The target was an MPN domain-containing protein: MSRQEANAYTIKDMSEEERPRERLAKLGPQSLTTAELLAILLRVGMAGETAVQVGQRLLQTFGGISGIHRASFAELSGQKGVKLAKAAQIKAAIELGRRLVLEAPDERPGVHTPADAAEMVQYEMSALEQEELRVMLLDTRNRVQHIETVYRGSVNSSQVRIAEIFKAAIRRNASNVIVIHNHPSGDPTPSPDDVAITRAILQAGELLDIKLLDHIIVGSGKFVSLKERGLGFS

The starting design was a 79-residue minibinder: HKSSEINEFIKEFLKRIMKKFKKVLKKMKKEKKRFKKALEKNPNNEALKELYKAWLRLRQGVNAIALLFIEVMAIVMSQ

Modelled complex:
């Protein structure tokens, strides 16, 4: 990078803006960075910046693709090298992605086993440095609607409020929930507090007609289902 | 001694209210089952679909109230 700065404005710079499209065609979209995907939407850069560099700047300015999604049309179109047409393409692409997720709910495999639920969170949650308690919200077909992080840090029966477990489920009108938390130690063995919390959540769920399907504890490369173990569910 | 008697009154009062409230929730659960069965028999009836949607909104509101009582019960029973 640094030894090529003297050539930043040569004719060769124009061919670099077409590389993301060529690489997408040959290697698939998963082979590209987010900045390169944005570069395809932008098509061309501007004086002093390639399309990839503009994409990188947008990601930095707004805090990633989620920040670009939250930005107003005026904020996005006010960026150098991004005017009405480019801003519209970026916003349209994000909206198409959102609609794709919504259309896919019927194509998503349902959560039918503890392993199904664990696979959705195992990679991320096994790497967490502190305990988190998450609630997986499910519809009547046991498709995942949302995963809510409810607690971070100490997760024990004296600090967990049952109402907070169900707040998102009521707001989103979920039919079923799965409670998931990690043990940073890597050992998913349930504690007495884990069992006590499970019993309390189960009782509240029966009252609210929102079924607790399972409580899953995530460790290093493995998990425990309290329902399969008969802990708190009897 | 007087505060101990008030606390027991509050606990008993709350238990009686929750017992009645639980009966309402159980009736709503039974009515949900009746709605689902009727929809299975009449899957294209638009009036029935709209009535069920309205009932679901009602149950959602009742659940928000139930959540409030769950919190109050937790506070009262911890004393």
């Amino acid at each position: 990078m640094s030894r090529q700065e003297a050539n930043a404005y040569t004719i060769k710079d124009m061919s670099e803006e077409e590389r993301p499209r060529e690489r997408l065609a040959k290697l698939g979209p998963q082979s590209l960075t987010t900045a390169e995907l944005l570069a395809i939407l932008l098509r061309v850069g501007m004086a002093g910046e390639t399309a990839v560099q503009v994409g990188q700047r947008l990601l930095q300015t707004f805090g990633g693709i989620s920040g670009i999604h939250r930005a107003s049309f005026a904020e996005l179109s006010g960026q150098k090298g991004v005017k009405l047409a480019k801003a519209a393409q970026i916003k349209a692409a994000i909206e198409l992605g959102r609609r794709l997720v919504l259309e896919a709910p019927d194509e998503r495999p349902g959560v039918h086993t503890p392993a199904d639920a664990a696979e959705m969170v195992q990679y991320e949650m096994s790497a967490l440095e502190q305990e988190e308690l998450r609630v997986m919200l499910l519809d009547t077909r046991n498709r995942v609607q949302h995963i809510e992080t409810v607690y971070r840090g100490s997760v024990n029966s004296s600090q967990v409020r049952i109402a907070e477990i169900f707040k998102a489920a009521i707001r989103r009108n979920a039919s079923n929930v799965i409670v998931i938390h990690n043990h940073p130690s890597g050992d998913p063995t349930p504690s007495p507090d884990d069992v006590a919390i499970t019993r309390a959540i189960l009782q509240a769920g029966e009252l609210l007609d929102i079924k607790l399907l399972d409580h899953i504890i995530v460790g290093s490369g493995k998990f425990v289902s309290l329902k399969e173990r008969g802990l708190g569910f009897s | 001694h007087k505060s101990s008697e008030i606390n027991e009154f509050i606990k008993e009062f709350l238990k009686r209210i929750m017992k009645k409230f639980k009966k309402v929730l159980k009736k709503m659960k039974k009515e949900k089952k009746r709605f689902k069965k009727a929809l299975e028999k009449n899957p294209n009836n638009e009036a029935l679909k709209e009535l069920y949607k309205a009932w679901l909104r009602l149950r959602q509101g009742v659940n928000a109230i139930a959540l409030l009582f769950i919190e109050v019960m937790a506070i009262v029973m911890s004393q």

The site spanned two helical stretches of the target, S158 to R171 and A204 to L208, along with nearby loop residues N173 and D209. The binder's second helix lay across the hydrophobic side chains of target A163, F166, I170, L207 and L208, while its first helix reached L207 and D209. Each mutant was built on the best design so far, called the template, and compared with it. However plausible, the structures and binding effects here were all computed, not measured.

## Mutant 1: K32N+L56F+N63S

Predicted affinity fell sharply with K32N+L56F+N63S. In the template, binder K32 formed a salt bridge with target D209, L56 grazed N173, and N63 rested against I170 and L208 while hydrogen bonding to the L208 backbone. The mutant could not be placed reliably on the target. Losing the charge at 32 or the reach at 63 may have mattered, but no swap could be singled out.

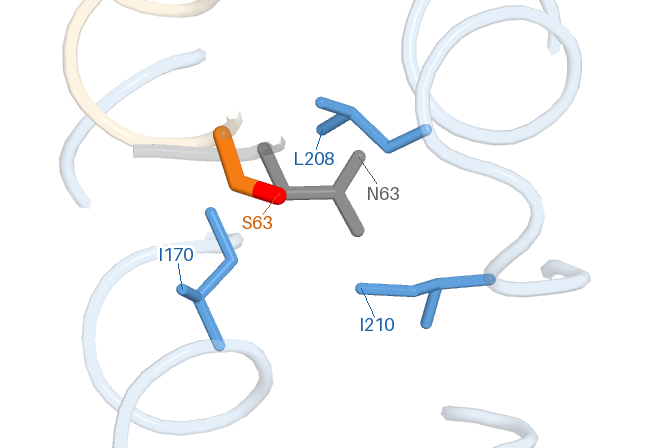
N63S is shown with the old side chain in gray, the new one in orange, and target I170, L208 and I210 in blue. These views use one predicted model apiece and draw its polar contacts as dashes; the text goes by what most predictions agree on, which may be fewer bonds.

## Mutant 2: Q60R+N63Q+A74M

Q60R+N63Q+A74M, all on the second helix, was predicted to be helpful and became the template. Binder R60 lay against target I170, R171 and N173, giving up the glutamine's hydrogen bonds to the backbone. Q63 kept the hydrogen bond to the L208 backbone, and M74 reached I162 where alanine had made no lasting contact. Longer side chains probably suited the gap between the proteins, though the credit belonged to the set.

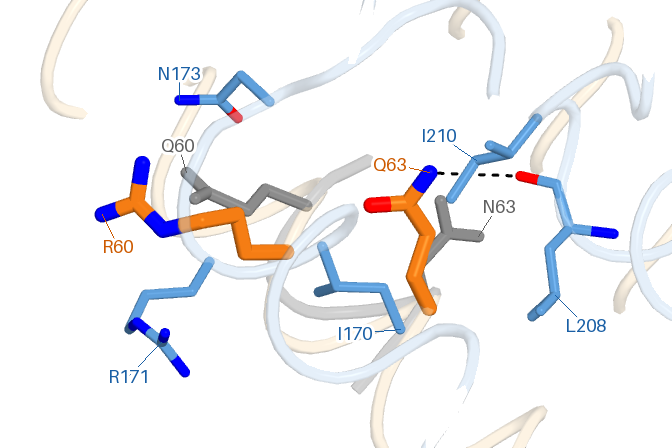
Q60R and N63Q appear beside target I170, R171, N173 and L208.

## Mutant 3: R60L+Q63N

With R60L+Q63N, predicted affinity dropped steeply. No dependable binding pose emerged to show what became of R60's contacts around target R171 or Q63's hydrogen bond to L208. Both swaps shortened a side chain, and R60L also removed a polar tip. Asparagine had made that hydrogen bond in the starting design, which cast somewhat more suspicion on the leucine.

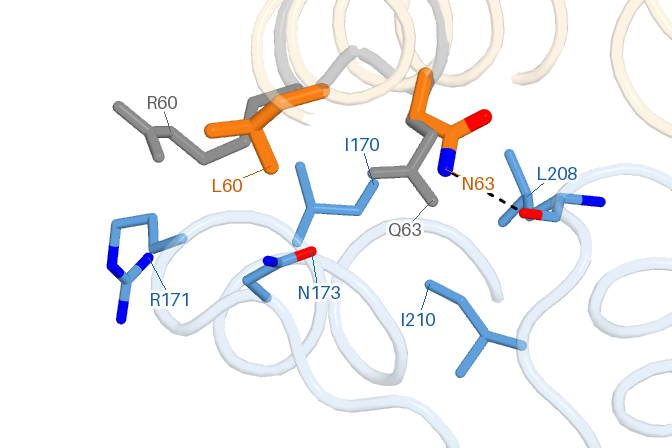
R60L and Q63N are drawn with target I170, R171, N173 and L208.

## Mutant 4: S4K+M18E+L25M

The first-helix swaps S4K+M18E+L25M were predicted to be harmless, but brought no gain and were not kept. Binder position 4 stayed out of the interface. M25 only brushed target L208, where leucine had packed, while E18 met L207 more fully than methionine had. Binder F21 and L67 also picked up contacts with L207 and I170, respectively, so small gains and losses may have cancelled.

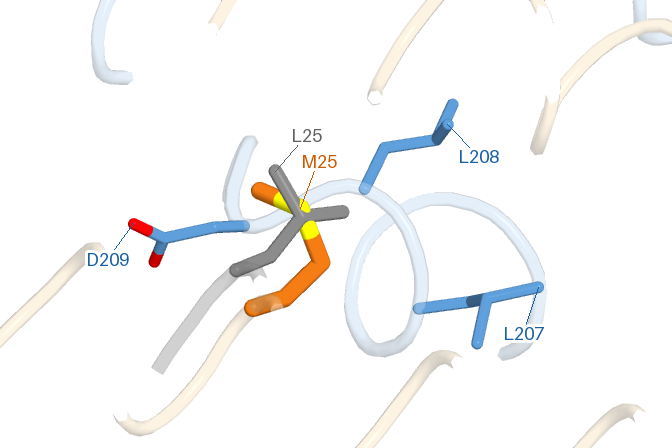
L25M is shown near target L207, L208 and D209.

## Mutant 5: L25W+K29I+L67V

L25W+K29I+L67V was predicted to be very harmful. In the template, binder L25 sat on target L208, K29 paired with D209, and L67 covered A163 and F166. The mutant had no trustworthy pose, leaving several possible causes. Tryptophan may have crowded the interface, isoleucine could not form a salt bridge, and valine offered less reach than leucine and a weaker preference for helices.

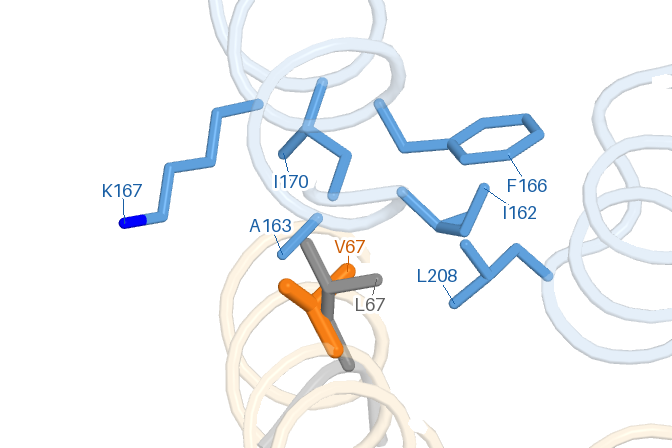
L67V appears among target A163, F166, I170 and L208.

## Mutant 6: R60Q+L67P+I70V

A large fall in predicted affinity followed R60Q+L67P+I70V, and the binder's placement became uncertain. Proline was the likeliest cause, since it lacks the backbone NH needed within a helix, and here it replaced the leucine facing target A163 and F166. I70V also trimmed a side chain that touched A204, L207 and L208, while R60Q restored the starting residue.

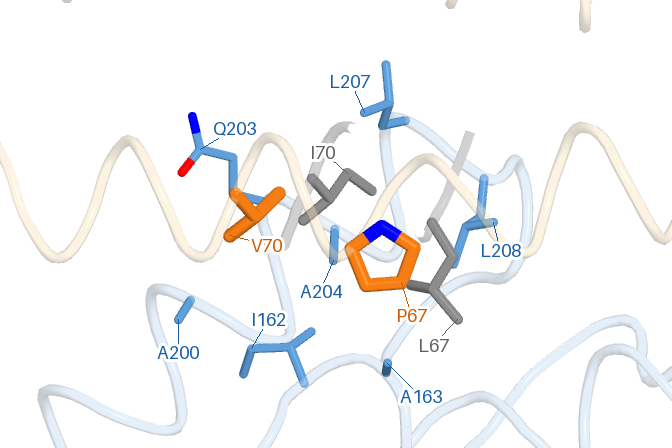
L67P and I70V are drawn with target I162, A163, A204, L207 and L208.

## Mutant 7: K36E+E40D+A64F

Predicted affinity rose with K36E+E40D+A64F, and all three swaps entered the template. Binder positions 36 and 40 made no persistent target contact before or after. On the second helix, A64 had scarcely reached target I170, whereas F64 spread over K167, I170 and R171. The ring probably supplied the gain, since the carbon stems of lysine and arginine offer packing surface despite their charged ends, but it was not tested alone.

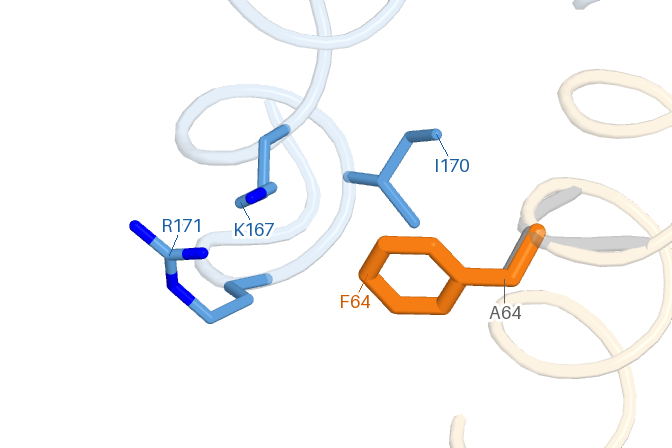
A64F is shown against target K167, I170 and R171.

## Mutant 8: K22R+E71I

The pair K22R+E71I was predicted to be helpful and was carried forward. Binder position 22 leaned on target L207 with either side chain. Position 71 gave up a salt bridge to R161, but its packing widened from A163 to include Q159 and I162. Nearby M74 gained S158 and Q159, and L25 gained L207. Snug nonpolar packing may have been worth more here than a charge pair competing with water.

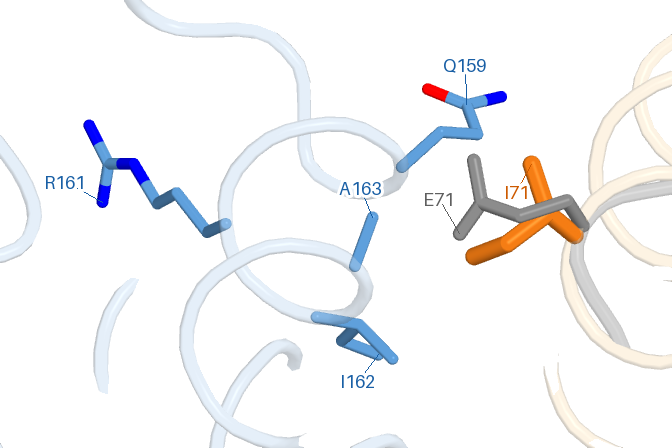
E71I appears with target Q159, R161, I162 and A163.

## Mutant 9: E12K+K32F+A66V

E12K+K32F+A66V lowered predicted affinity. Binder position 12 remained clear of the target, and F32 lost the lysine's faint contact with target T140 and S175. V66 settled onto L208, which alanine had only skimmed, and L56 gained N173. Against that, L25 slipped off L207 and R60 lost a hydrogen bond it made to N173 in this template. Those indirect losses may have outweighed the added packing.

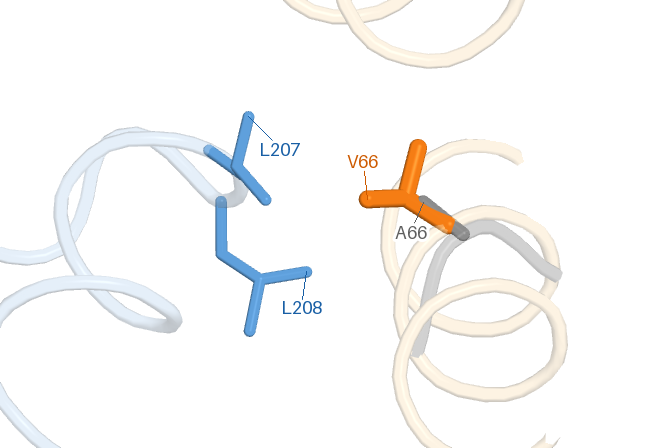
A66V is drawn next to target L207 and L208.

## Mutant 10: A54E+A66V+I75A

For A54E+A66V+I75A, predicted affinity fell a long way. Binder V66 again met target L208, but A75 kept only a trace of the isoleucine's contact with Q159. I71 also lost I162, and L25 lost L207, suggesting a looser fit along both helices. Position 54 had no stable target contact in either form, so the contacts said little about the glutamate's role.

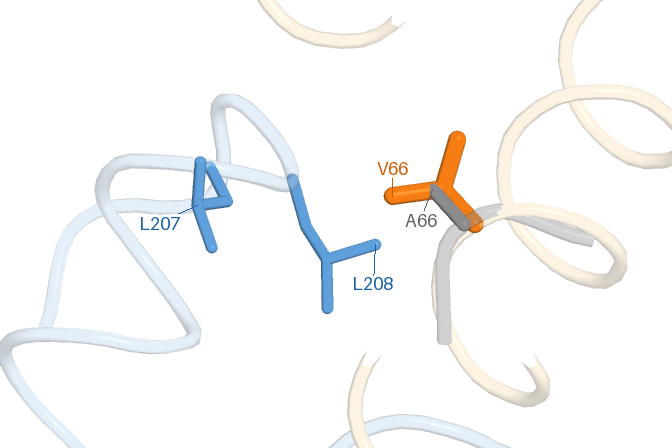
The A66V swap is shown with target L207 and L208.

## Mutant 11: M18E+A66V

Predicted affinity held about level with M18E+A66V, and the template stayed. Binder E18 lay against target L207 as methionine had, presumably through its carbon stem. V66 pressed on L207 and L208, while L25 again let go of L207. Neither the valine nor that lost leucine contact therefore seemed enough to explain the previous two results.

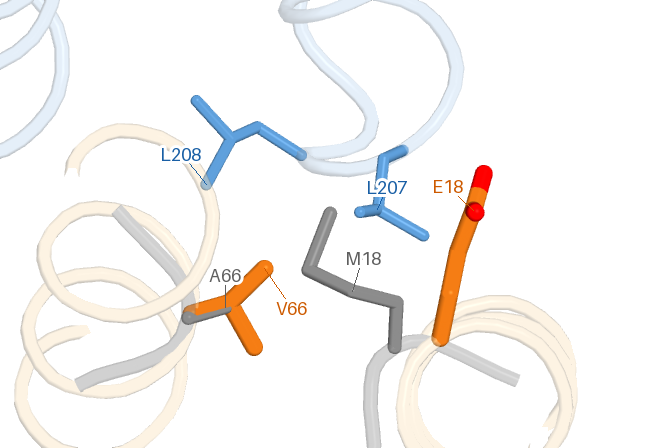
M18E and A66V appear alongside target L207 and L208.

## Mutant 12: K29A+I75A

Trimming two side chains in K29A+I75A was predicted to be harmless, though neither swap was adopted. Binder A29 lost the salt bridge to target D209, and A75 hardly reached Q159, so both contacts looked dispensable. With I75A and A66V each tolerated in another setting, the large loss in mutant 10 pointed toward A54E or an effect of the combination.

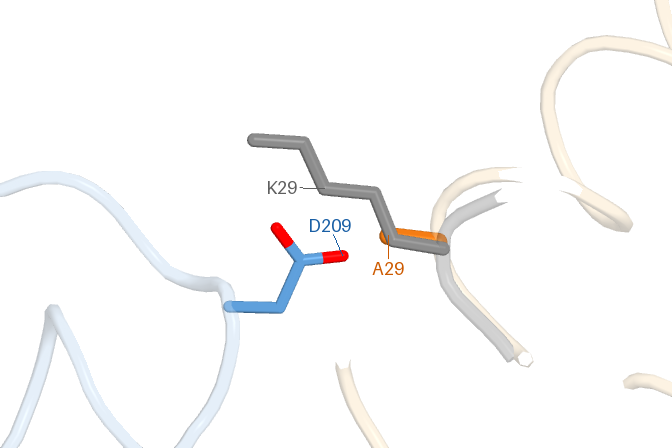
K29A is shown opposite target D209.

## Mutant 13: K32R+L67P

K32R+L67P was predicted to be severely harmful. Binder L67 had nestled among target A163, F166, I170 and L208, whereas K32 only grazed T140 and S175, and arginine preserved its charge. As with the earlier proline mutant, no credible pose was found. The simplest reading was that proline both removed central packing and distorted the second helix.

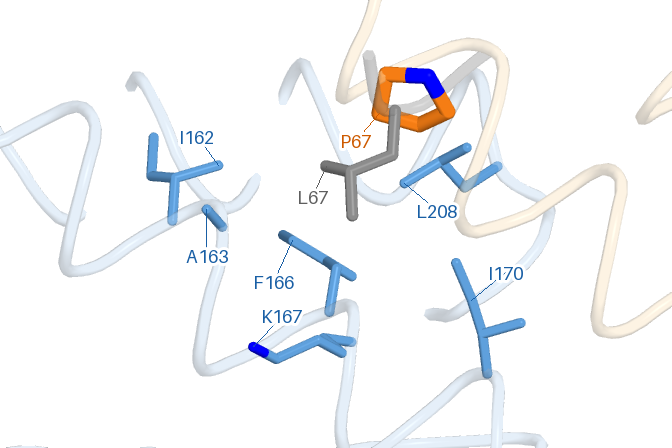
L67P, laid onto the template's pose, is drawn with target A163, F166, I170 and L208.

## Mutant 14: E5K+K32F

Predicted affinity went down with E5K+K32F. Binder position 5 stayed off the interface, F32 lost the light touch on target T140 and S175, and L25 lost L207. Such small changes did not readily explain the result. K32F had now accompanied two declines, but both mutants also turned a glutamate into lysine, so a charge effect remained possible.

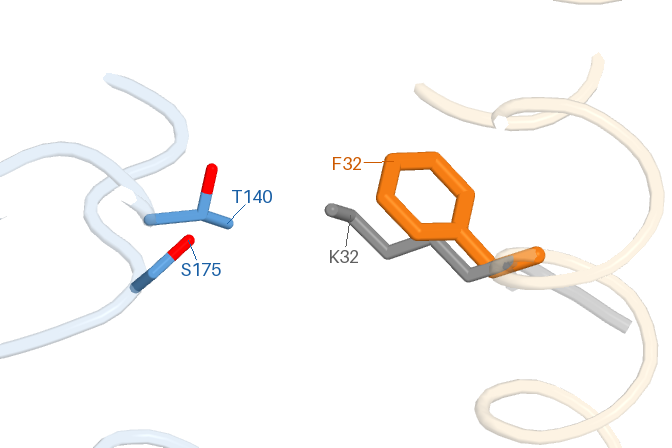
K32F appears near target T140 and S175.

## Mutant 15: F64E+L67F+I75L

The second-helix swaps F64E+L67F+I75L cut predicted affinity heavily. Binder F64, which in this template rested on target K167, gave way to a glutamate touching I170. F67 gained K167 but lost L208, L75 left Q159, and R60 came away from N173. A charge beside hydrophobic I170 and a bulkier ring at the center could each have unsettled the helix.

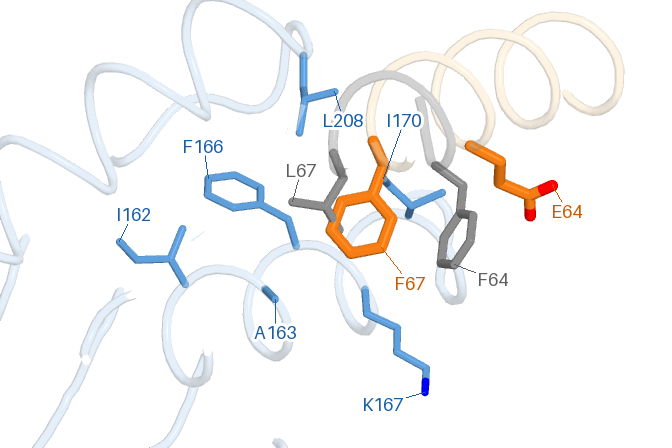
F64E and L67F are shown among target A163, F166, K167, I170 and L208.

## Mutant 16: R60Y+F64M

R60Y+F64M was predicted to be harmful. Binder Y60 still covered target I170 and R171 but lost both the packing and the hydrogen bond at N173, which bonded to R59 instead. M64 touched K167 and I170, so that patch stayed occupied. Arginine's flexible polar reach or phenylalanine's flat face may have fitted better, but the two effects could not be separated.

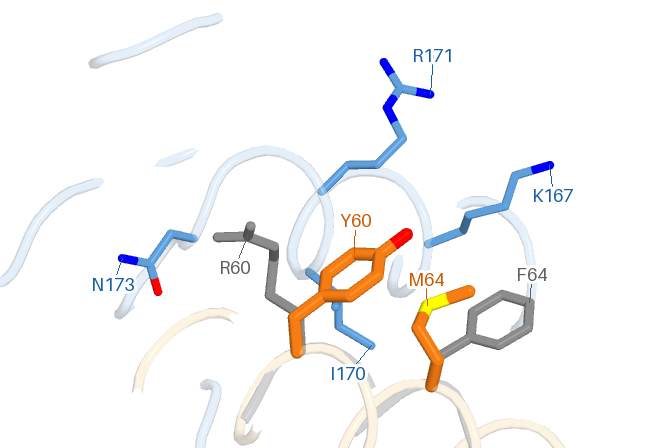
R60Y and F64M are drawn with target K167, I170, R171 and N173.

## Mutant 17: L25M+K29S+V72T

L25M+K29S+V72T left predicted affinity essentially unchanged, and the template was retained. Binder M25 sat more loosely on target L207 and L208 than leucine had, S29 replaced the salt bridge to D209 with a hydrogen bond, and position 72 remained outside the interface. This agreed with earlier signs that positions 25 and 29 had some latitude.

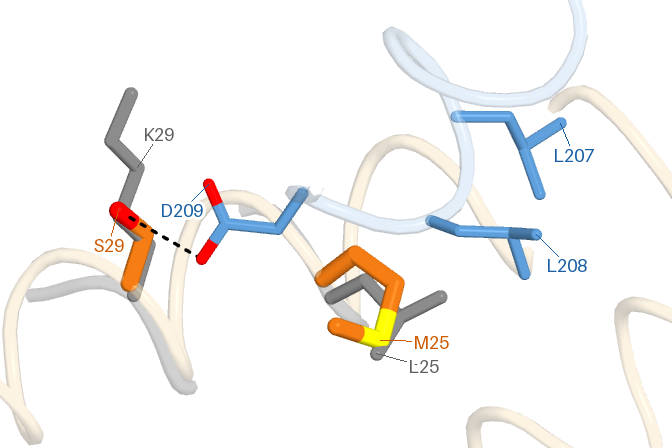
L25M and K29S appear beside target L207, L208 and D209.

## The best design and what the target favored

The best design was mutant 8, with predicted affinity far above that of the start. It carried K22R+K36E+E40D+Q60R+N63Q+A64F+E71I+A74M.

Its sequence was: HKSSEINEFIKEFLKRIMKKFRKVLKKMKKEKKRFEKALDKNPNNEALKELYKAWLRLRRGVQFIALLFIIVMMIVMSQ

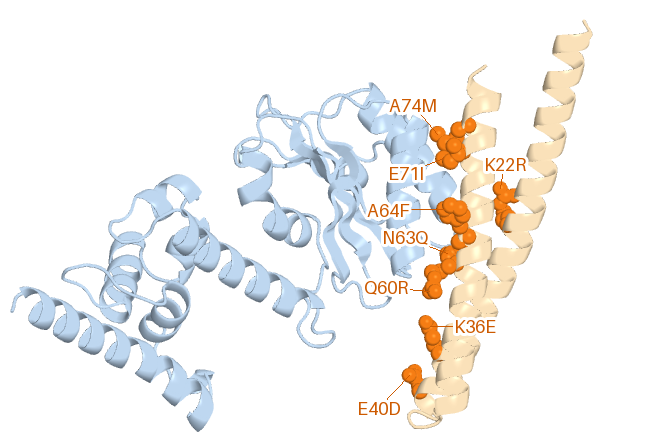
The final complex is shown with the target in pale blue, the binder in pale orange, and side chains that differ from the start as orange spheres.

The predictions favored an unbroken second helix with a long hydrophobic face. At its center, binder L67 met target A163, F166, I170 and L208, and I70 met A204, L207 and L208. The favored designs extended that face with an aromatic ring at 64 against K167 and sizable nonpolar side chains at 71 and 74 around Q159 and I162. Long polar residues suited the end near the target's loops, with arginine at 60 reaching N173 and glutamine at 63 bonding to the L208 backbone. Because the swaps came in groups, these individual preferences remained inferences.

The edges were more forgiving. Predicted affinity survived glutamate at binder position 18, methionine at 25, alanine or serine at 29 and alanine at 75, and the salt bridges from 29 and 71 appeared unnecessary. The predictions argued most clearly against proline at 67, and they also disfavored mutants that resized L67 or replaced R60 or F64. K32F and A54E deserved caution too, although the contacts offered no clear reason for either.